Q: The target is a SiaC family regulatory phosphoprotein domain-containing protein from Bacteroidota.

Target sequence: MEKVHILPTNKTPEYLLEPKGNIKIKGRAIDESRTGIPEQVMKWIDSYLLNPADSTEVVIALEFLNSFNTIVLTSILKKMTQLIQQRRKLHIKWYYEEDDVDIFDRGEYISTVIDIPIEFIKTENISDC

Starting nanobody, numbered sequentially: QVQLQESGGGLVQPGGSLRLSCAASGFDVSDIPMGWFRQAPGKEREFVAASYSRYGITNYADSVKGRFTISTDNAKNTVYLQMNSLNSGDTAVYYCAAGENKNVVSSEPEFYAYWGQGTQVTVSS

Backbone model:
């Protein structure tokens, strides 16, 4: 399968989806319209799960994340947890800035809902992640 | 009740090696995030390494990456820190720590609820 790179906008994040097991979601997740992007990402993940890499790393580096897109992201990450049942490694890294309590709290909420540990990484500038 | 006891500290020459142990009781070391921190005199407590054995997660501070290795022995309920290529900057009291939230892995000390008493590592000049 091929890698997919979805470019960011002011309201939608960048997605980097690599079949070798590197996944990155970065930028601003605030658009609540039907962009088709979540469906495209979920379709790629469905294909990836048919023959995934032995180890999958998911990097989340969001400057903004509203409640609507928190639900979308939770669904994406919940689907990725199927890797654990397939006896593959899954490592989710959640970047946050110290002053952004909202980003940290949403990551902690997601970790509770999906019941998989998330590594929380404090950064001075989330744009550099 | 949760208890952590570090051991294996001591005096070592620059370039030498040392292995620290953290014996745990009251919980299974494979089921919660475990960390090593260190504190030199006059400095803040500094992250060294973390592991979550059940999920195969390890992370290291940049200053020790490639020189230190965190590992676990589940049968002995013990976490280890193998320290190689030691230098004077590694002189500190080393603390073993256990996370409070099983779903949160972090290098920040505020996310660790249980701490050992520490073991001194001194790298002679």
């Amino acid at each position: 399968m091929e890698k997919v790179h979805i470019l960011p906008t002011n309201k939608t994040p960048e997605y980097l989806l690599e079949p070798k097991g590197n996944i990155k979601i970065k930028g601003r997740a605030i658009d609540e319209s039907r962009t088709g992007i979540p469906e495209q990402v979920m379709k790629w993940i469905d294909s990836y799960l048919l023959n995934p890499a032995d180890s999958t790393e998911v990097v989340i580096a969001l400057e903004f994340l509203n409640s609507f897109n928190t639900i979308v992201l939770t669904s994406i990450l919940k689907k990725m947890t199927q890797l654990i049942q397939q006896r593959r490694k899954l490592h989710i890294k959640w970047y946050y800035e110290e002053d952004d309590v909202d980003i940290f709290d949403r990551g902690e909420y997601i970790s509770t809902v999906i019941d998989i540990p998330i590594e929380f990484i404090k950064t001075e500038n989330i744009s550099d992640c | 009740q949760v208890q952590l006891q570090e051991s294996g500290g001591g005096l070592v020459q620059p370039g030498g090696s040392l292995r620290l142990s953290c014996a745990a009781s009251g919980f299974d070391v494979s089921d919660i995030p475990m960390g090593w921190f260190r504190q030199a005199p006059g400095k803040e407590r500094e992250f060294v390494a973390a592991s979550y054995s059940r999920y195969g997660i390890t992370n290291y501070a940049d200053s020790v990456k490639g020189r230190f290795t965190i590992s676990t022995d589940n049968a002995k309920n013990t976490v280890y820190l193998q320290m190689n290529s030691l230098n004077s900057g590694d002189t500190a009291v080393y603390y073993c720590a256990a996370g409070e939230n099983k779903n949160v892995v972090s290098s920040e000390p505020e996310f660790y609820a249980y701490w050992g008493q520490g073991t001194q590592v001194t790298v002679s000049s």

A: All structures and binding outcomes here are computed, and none has been checked by experiment.

Q: The binder's Glu108, in CDR3, packs against target Lys122 and forms a salt bridge with it. Is the E108D variant likely to gain or lose affinity?

A: It is predicted to lose affinity. Aspartate keeps the salt bridge but not the packing, probably because it is too short to lie along the lysine.

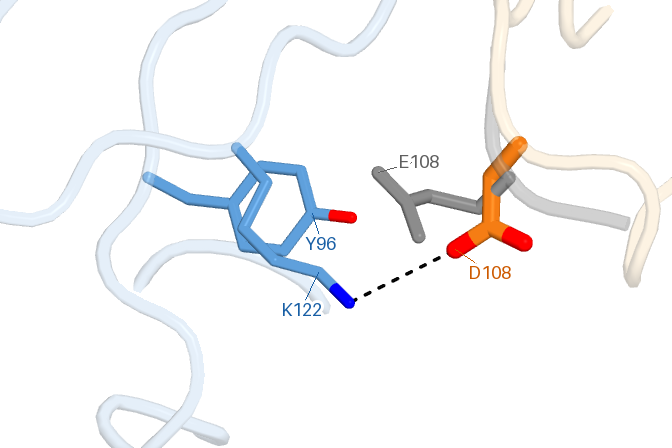
E108D beside target Tyr96 and Lys122, with the old side chain gray, the new one orange and target residues blue. In every panel, a dashed line is a polar contact in that particular model; some don't hold up in repeat predictions, and the text doesn't count them.

Q: Binder Phe111, also in CDR3, rests against Phe104 on a target helix. Does F111W make the association less stable?

A: Yes, much less stable in the prediction. Tryptophan still meets Phe104, but the binder's Glu108 stops packing on Lys122. The larger ring may push the loop out of place.

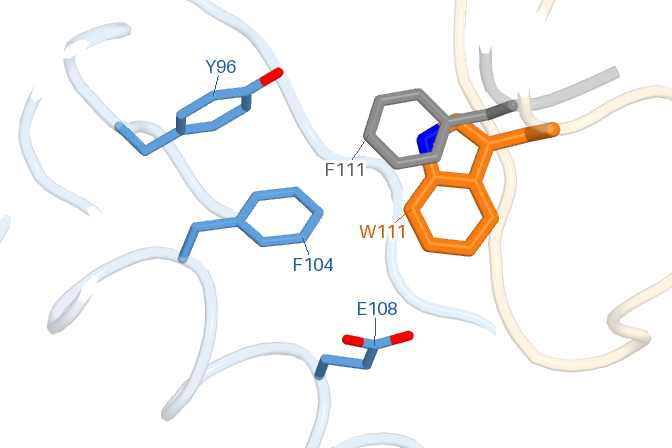
F111W with target Tyr96, Phe104 and Glu108.

Q: Is F111Y, at that same contact with Phe104, going to bind the target worse?

A: Yes, it is expected to bind worse, even though the ring stays on Phe104 and binder Val104 gains contact with target Glu108. Both replacements add size and polarity, which suggests that this site suits a plain phenyl ring.

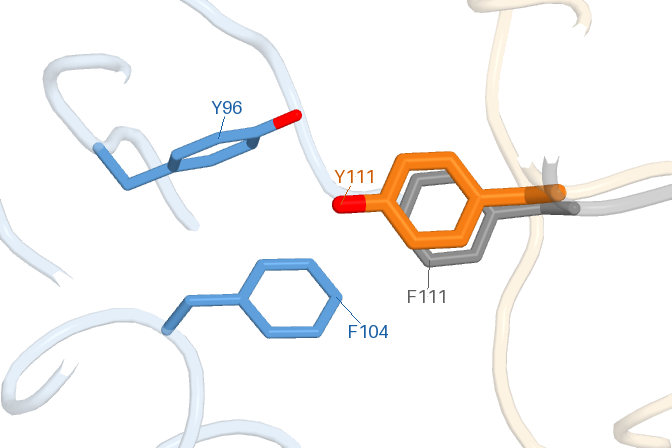
F111Y with target Tyr96 and Phe104.

Q: In CDR2, the binder's Ile57 lies against His91 on a target strand. Would you expect I57T to help engagement?

A: No, the prediction is that it hinders engagement. Threonine makes no lasting contact with the target, presumably because it offers too little nonpolar surface to cover the histidine.

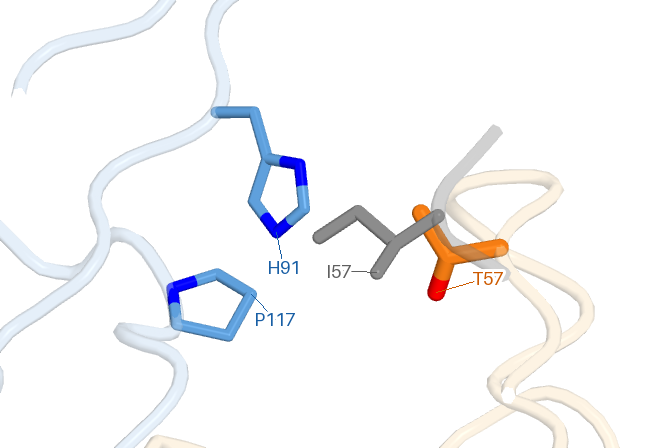
I57T with target His91 and Pro117.

Q: Binder Tyr52, in CDR2, packs against Pro117 in a target loop. Is binding diminished in the Y52W variant?

A: Yes, predicted binding is greatly diminished. Tryptophan still touches Pro117, so the contacts do not explain the drop. Its broad, rigid ring may be hard to accommodate.

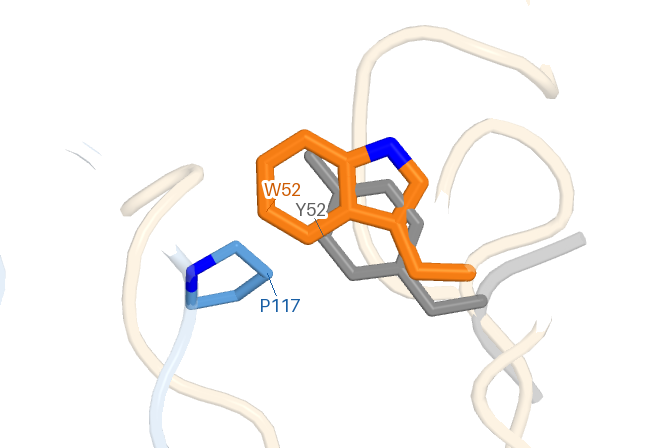
Y52W with target Pro117.

Q: The binder's Glu100, in CDR3, has no steady contact with the target. Assess whether E100K is likely to gain or lose affinity.

A: It is predicted to gain affinity, and becomes the parent sequence. Lysine makes no steady contact either. The charge reversal might suit this acidic target at a distance, or alter the loop's shape.

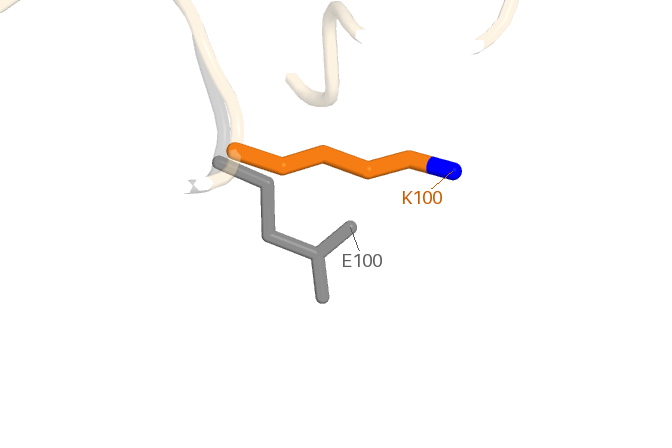
E100K, with no target residue near enough to be drawn.

Q: Binder Tyr55, in CDR2, touches Pro117. Binder Asn103, in CDR3, packs on target Ser111 and makes a backbone hydrogen bond with Ile118. Does Y55K+N103Y destabilize the association?

A: Yes, the computed association is far less stable, and no reliable binding arrangement emerges. Losing a ring on the proline or crowding position 103 could each be responsible.

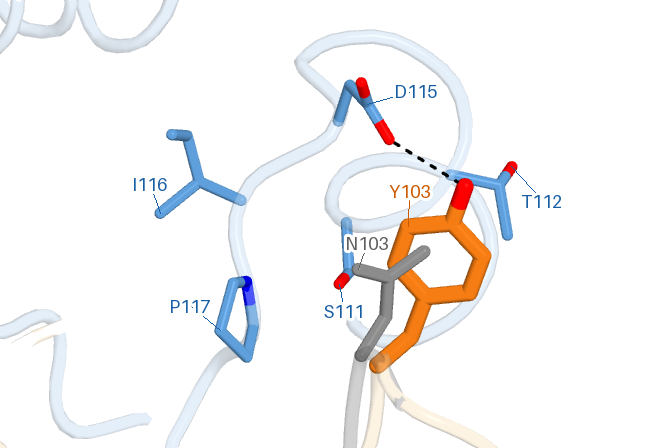
N103Y with target Ser111, Thr112, Asp115, Ile116 and Pro117.

Q: N103E+F111Y changes the binder's Asn103, against Ser111 and Ile118, along with its Phe111, against Phe104. Is this variant going to bind worse?

A: Yes, far worse by prediction, with its position on the target left uncertain. F111Y alone was less damaging in the earlier parent, so glutamate probably adds a penalty, perhaps through repulsion from target Asp115.

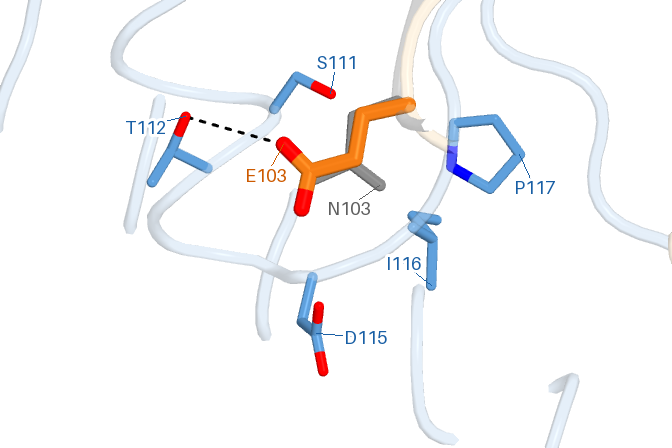
N103E with target Ser111, Thr112, Asp115, Ile116 and Pro117.

Q: Would you expect N103Q, by itself at that contact with Ser111 and Ile118, to help the binder engage?

A: No, it is expected to hinder engagement. Glutamine keeps the backbone bond to Ile118 and hydrogen-bonds to Ser111, but binder Lys102 loses its salt bridge to target Asp115. The longer side chain may displace its neighbor, consistent with a site that has little spare room.

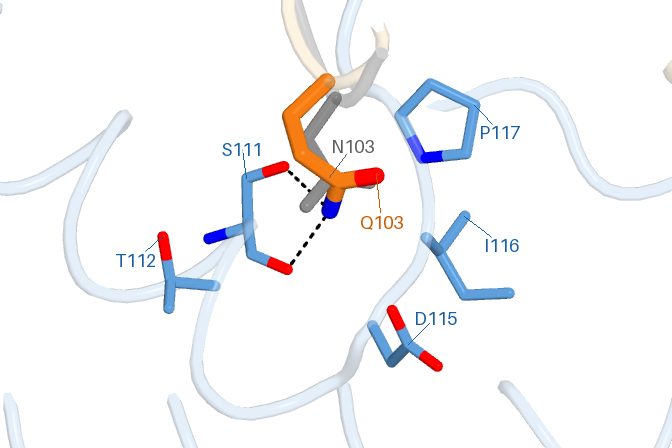
N103Q with target Ser111, Thr112, Asp115, Ile116 and Pro117.

Q: Binder Ser30, in CDR1, makes no steady target contact, while Tyr52 sits on Pro117. Is binding diminished in S30D+Y52R?

A: No, predicted binding is enhanced, and this is the new parent sequence. Asp30 stays clear of the target and Arg52 packs on Pro117. Binder Asn103 gains a hydrogen bond to the Ser111 backbone and packing against Ile116 and Pro117. Flexible arginine may let CDR3 settle closer, but neither substitution can be credited separately.

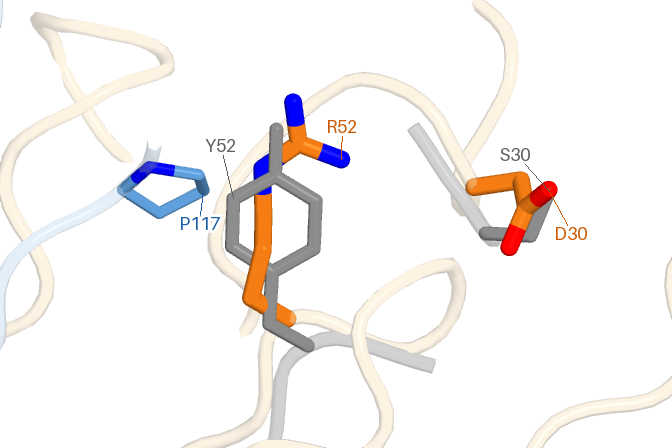
Y52R and S30D with target Pro117.

Q: The binder's Arg52 now lies on Pro117, and its Ser106, in CDR3, only grazes target Phe120. Is R52K+S106M likely to gain or lose affinity?

A: It is predicted to lose a great deal, and has no dependable placement on the target. Lysine lacks arginine's flat guanidinium group and methionine adds bulk beside a target strand, so either might be the cause.

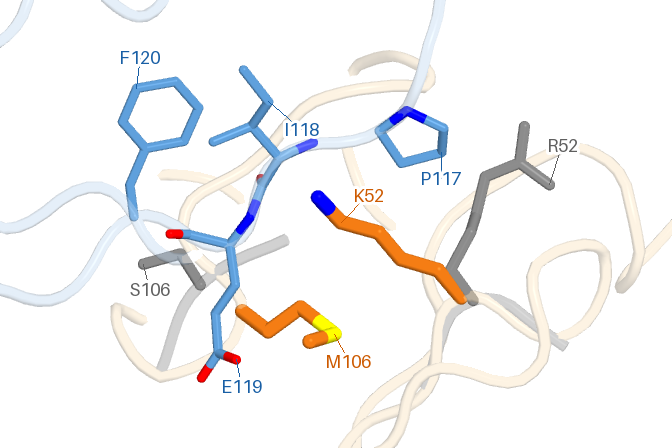
R52K and S106M, laid onto the earlier design's pose, with target Pro117, Ile118, Glu119 and Phe120.

Q: In the parent, binder Tyr55 contacts Pro117, and Ile57 contacts both His91 and Pro117. Does Y55A+I57P make the association less stable?

A: Yes, markedly so in the model. Ala55 falls out of contact, and Pro57 keeps only His91. Uncovering Pro117 is a plausible reason, although proline could also distort CDR2.

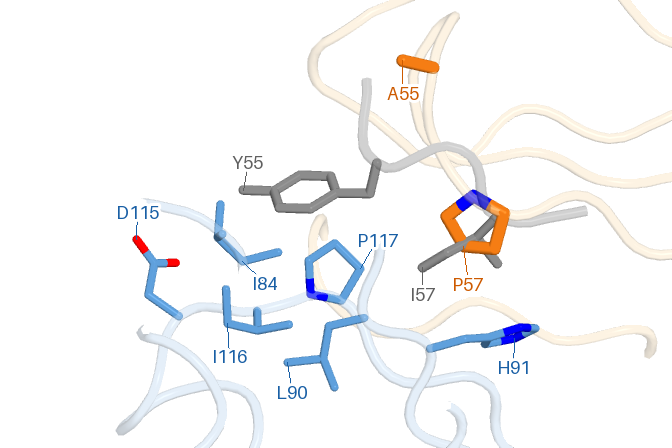
I57P and Y55A with target Ile84, Leu90, His91, Asp115, Ile116 and Pro117.

Q: Is Y55R, replacing only that tyrosine on Pro117, going to bind worse?

A: Yes, it is predicted to bind far worse, although arginine still reaches Pro117. Aromatic rings stack well on proline, and every variant lacking this one fares badly, so the ring itself probably matters.

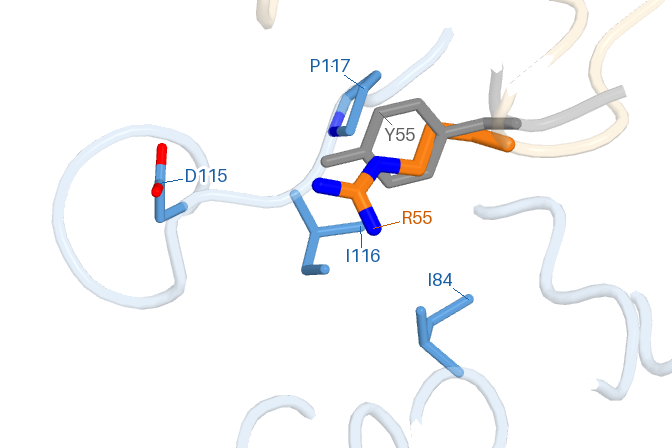
Y55R with target Ile84, Asp115, Ile116 and Pro117.

Q: Binder Val105, in CDR3, forms backbone hydrogen bonds with target Ile118 and Phe120 and packs on Glu119. Would you expect V105N to help engagement?

A: No, it should hinder engagement severely, as the prediction finds no convincing way for the proteins to meet. Valine favors an extended backbone and asparagine much less so, which may undo the strand-like pairing.

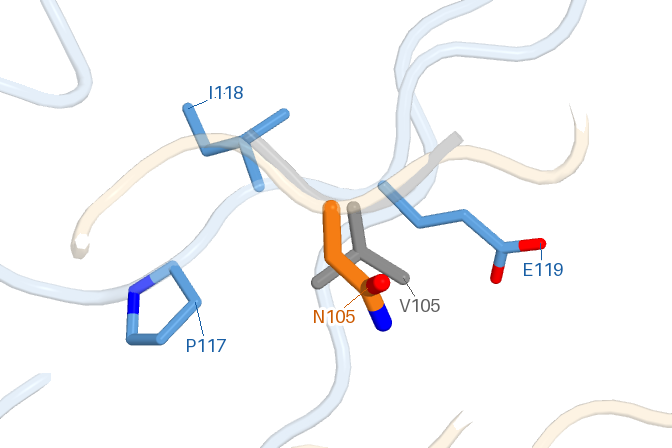
V105N with target Pro117, Ile118 and Glu119.

Q: The binder's Gly56, in CDR2, has no regular contact with the target. Is binding diminished in the G56D variant?

A: No, predicted binding is about the same, and the parent is kept. Aspartate packs against target Lys89 and forms a salt bridge with it, while binder Asn101 loses a hydrogen bond to target Glu108. The gain and loss may cancel.

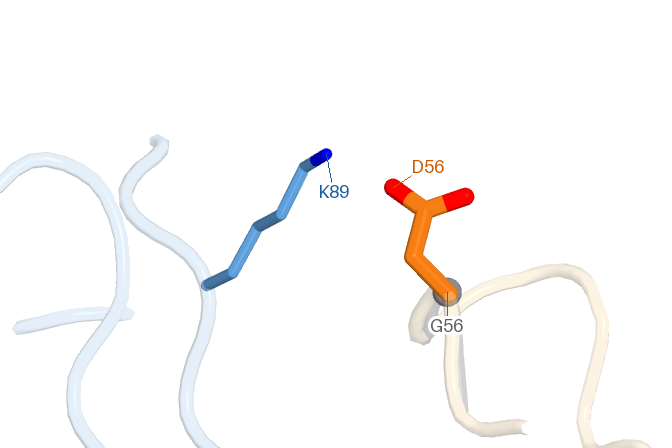
G56D with target Lys89.

Q: Binder Asn59, in CDR2, packs on target Glu119 and hydrogen-bonds to it. Assess whether N59I is likely to gain or lose affinity.

A: A gain is predicted, and this variant becomes the parent sequence. Isoleucine keeps the packing without the hydrogen bond. Binder Asn103 now packs on Asp115, while Asn101 loses its bond to target Glu108. Covering the nonpolar stem of Glu119 may be worth more than bonding to its tip.

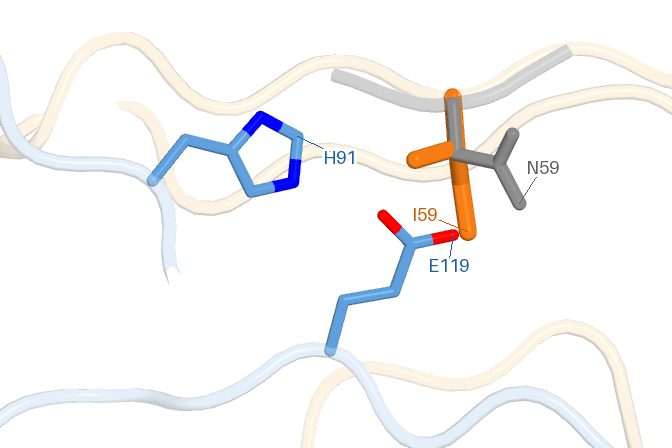
N59I with target His91 and Glu119.

Q: The binder's Asn101, in CDR3, now just brushes Glu108 on the target helix. Does N101K make the association less stable?

A: No, computed stability is about the same, so the substitution is not carried forward. Lysine packs on target Glu108 and forms a salt bridge, but the cost of shedding water from both charges may offset the attraction.

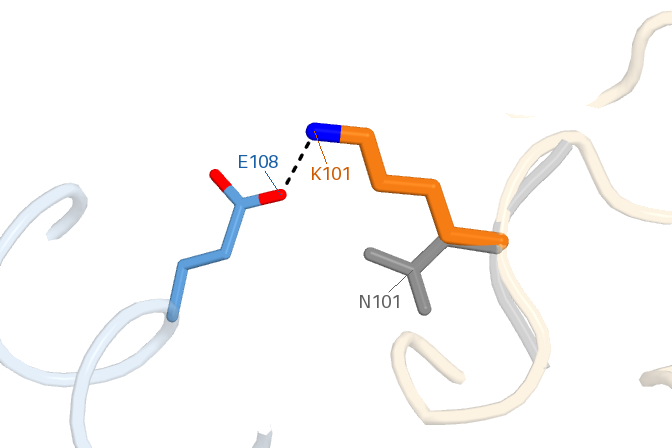
N101K with target Glu108.

Q: Which design comes out best overall?

A: The one carrying S30D+Y52R+N59I+E100K, which is predicted to bind far better than the starting nanobody and has a confidently modelled interface.

Final sequence: QVQLQESGGGLVQPGGSLRLSCAASGFDVDDIPMGWFRQAPGKEREFVAASRSRYGITIYADSVKGRFTISTDNAKNTVYLQMNSLNSGDTAVYYCAAGKNKNVVSSEPEFYAYWGQGTQVTVSS

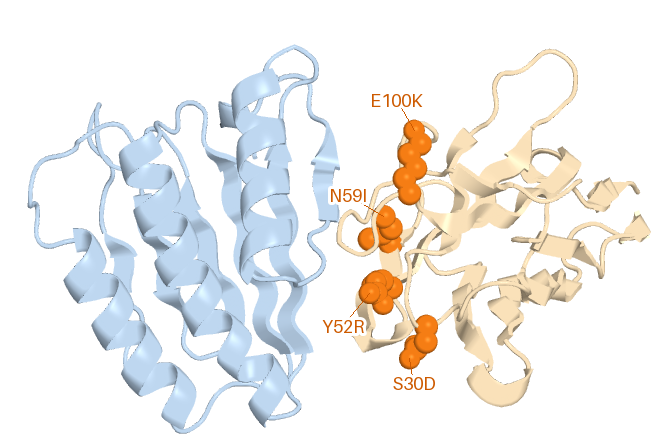
The whole final complex, with the target pale blue, the binder pale orange and side chains that differ from the start as orange spheres.

Q: What does this target want from a binder?

A: The predictions favor a CDR3 that pairs its backbone with target Ile118 and Phe120, with a strand-friendly valine at binder position 105 and Val104 against Phe120. They favor a compact, neutral asparagine at 103, fitted between target Ser111 and the loop from Asp115 to Pro117. Around this core, binder Lys102 pairs with Asp115, a full-length glutamate at 108 lies along Lys122, and phenylalanine at 111 meets target Phe104.

In CDR2, they favor covering target Pro117 and its surroundings with binder Tyr55, which also reaches Ile84, and with isoleucines at 57 and 59 against His91 and Glu119. Arg52 is favored together with Asp30, and lysine is preferred to glutamate at 100 despite making no steady contact.

The predictions argue against tryptophan at 52 or 111, tyrosine at 111, longer side chains at 103, asparagine at 105, and removing the ring at 55 or shortening 57 or 108. Extra salt bridges from 56 or 101 are tolerated but bring no predicted benefit.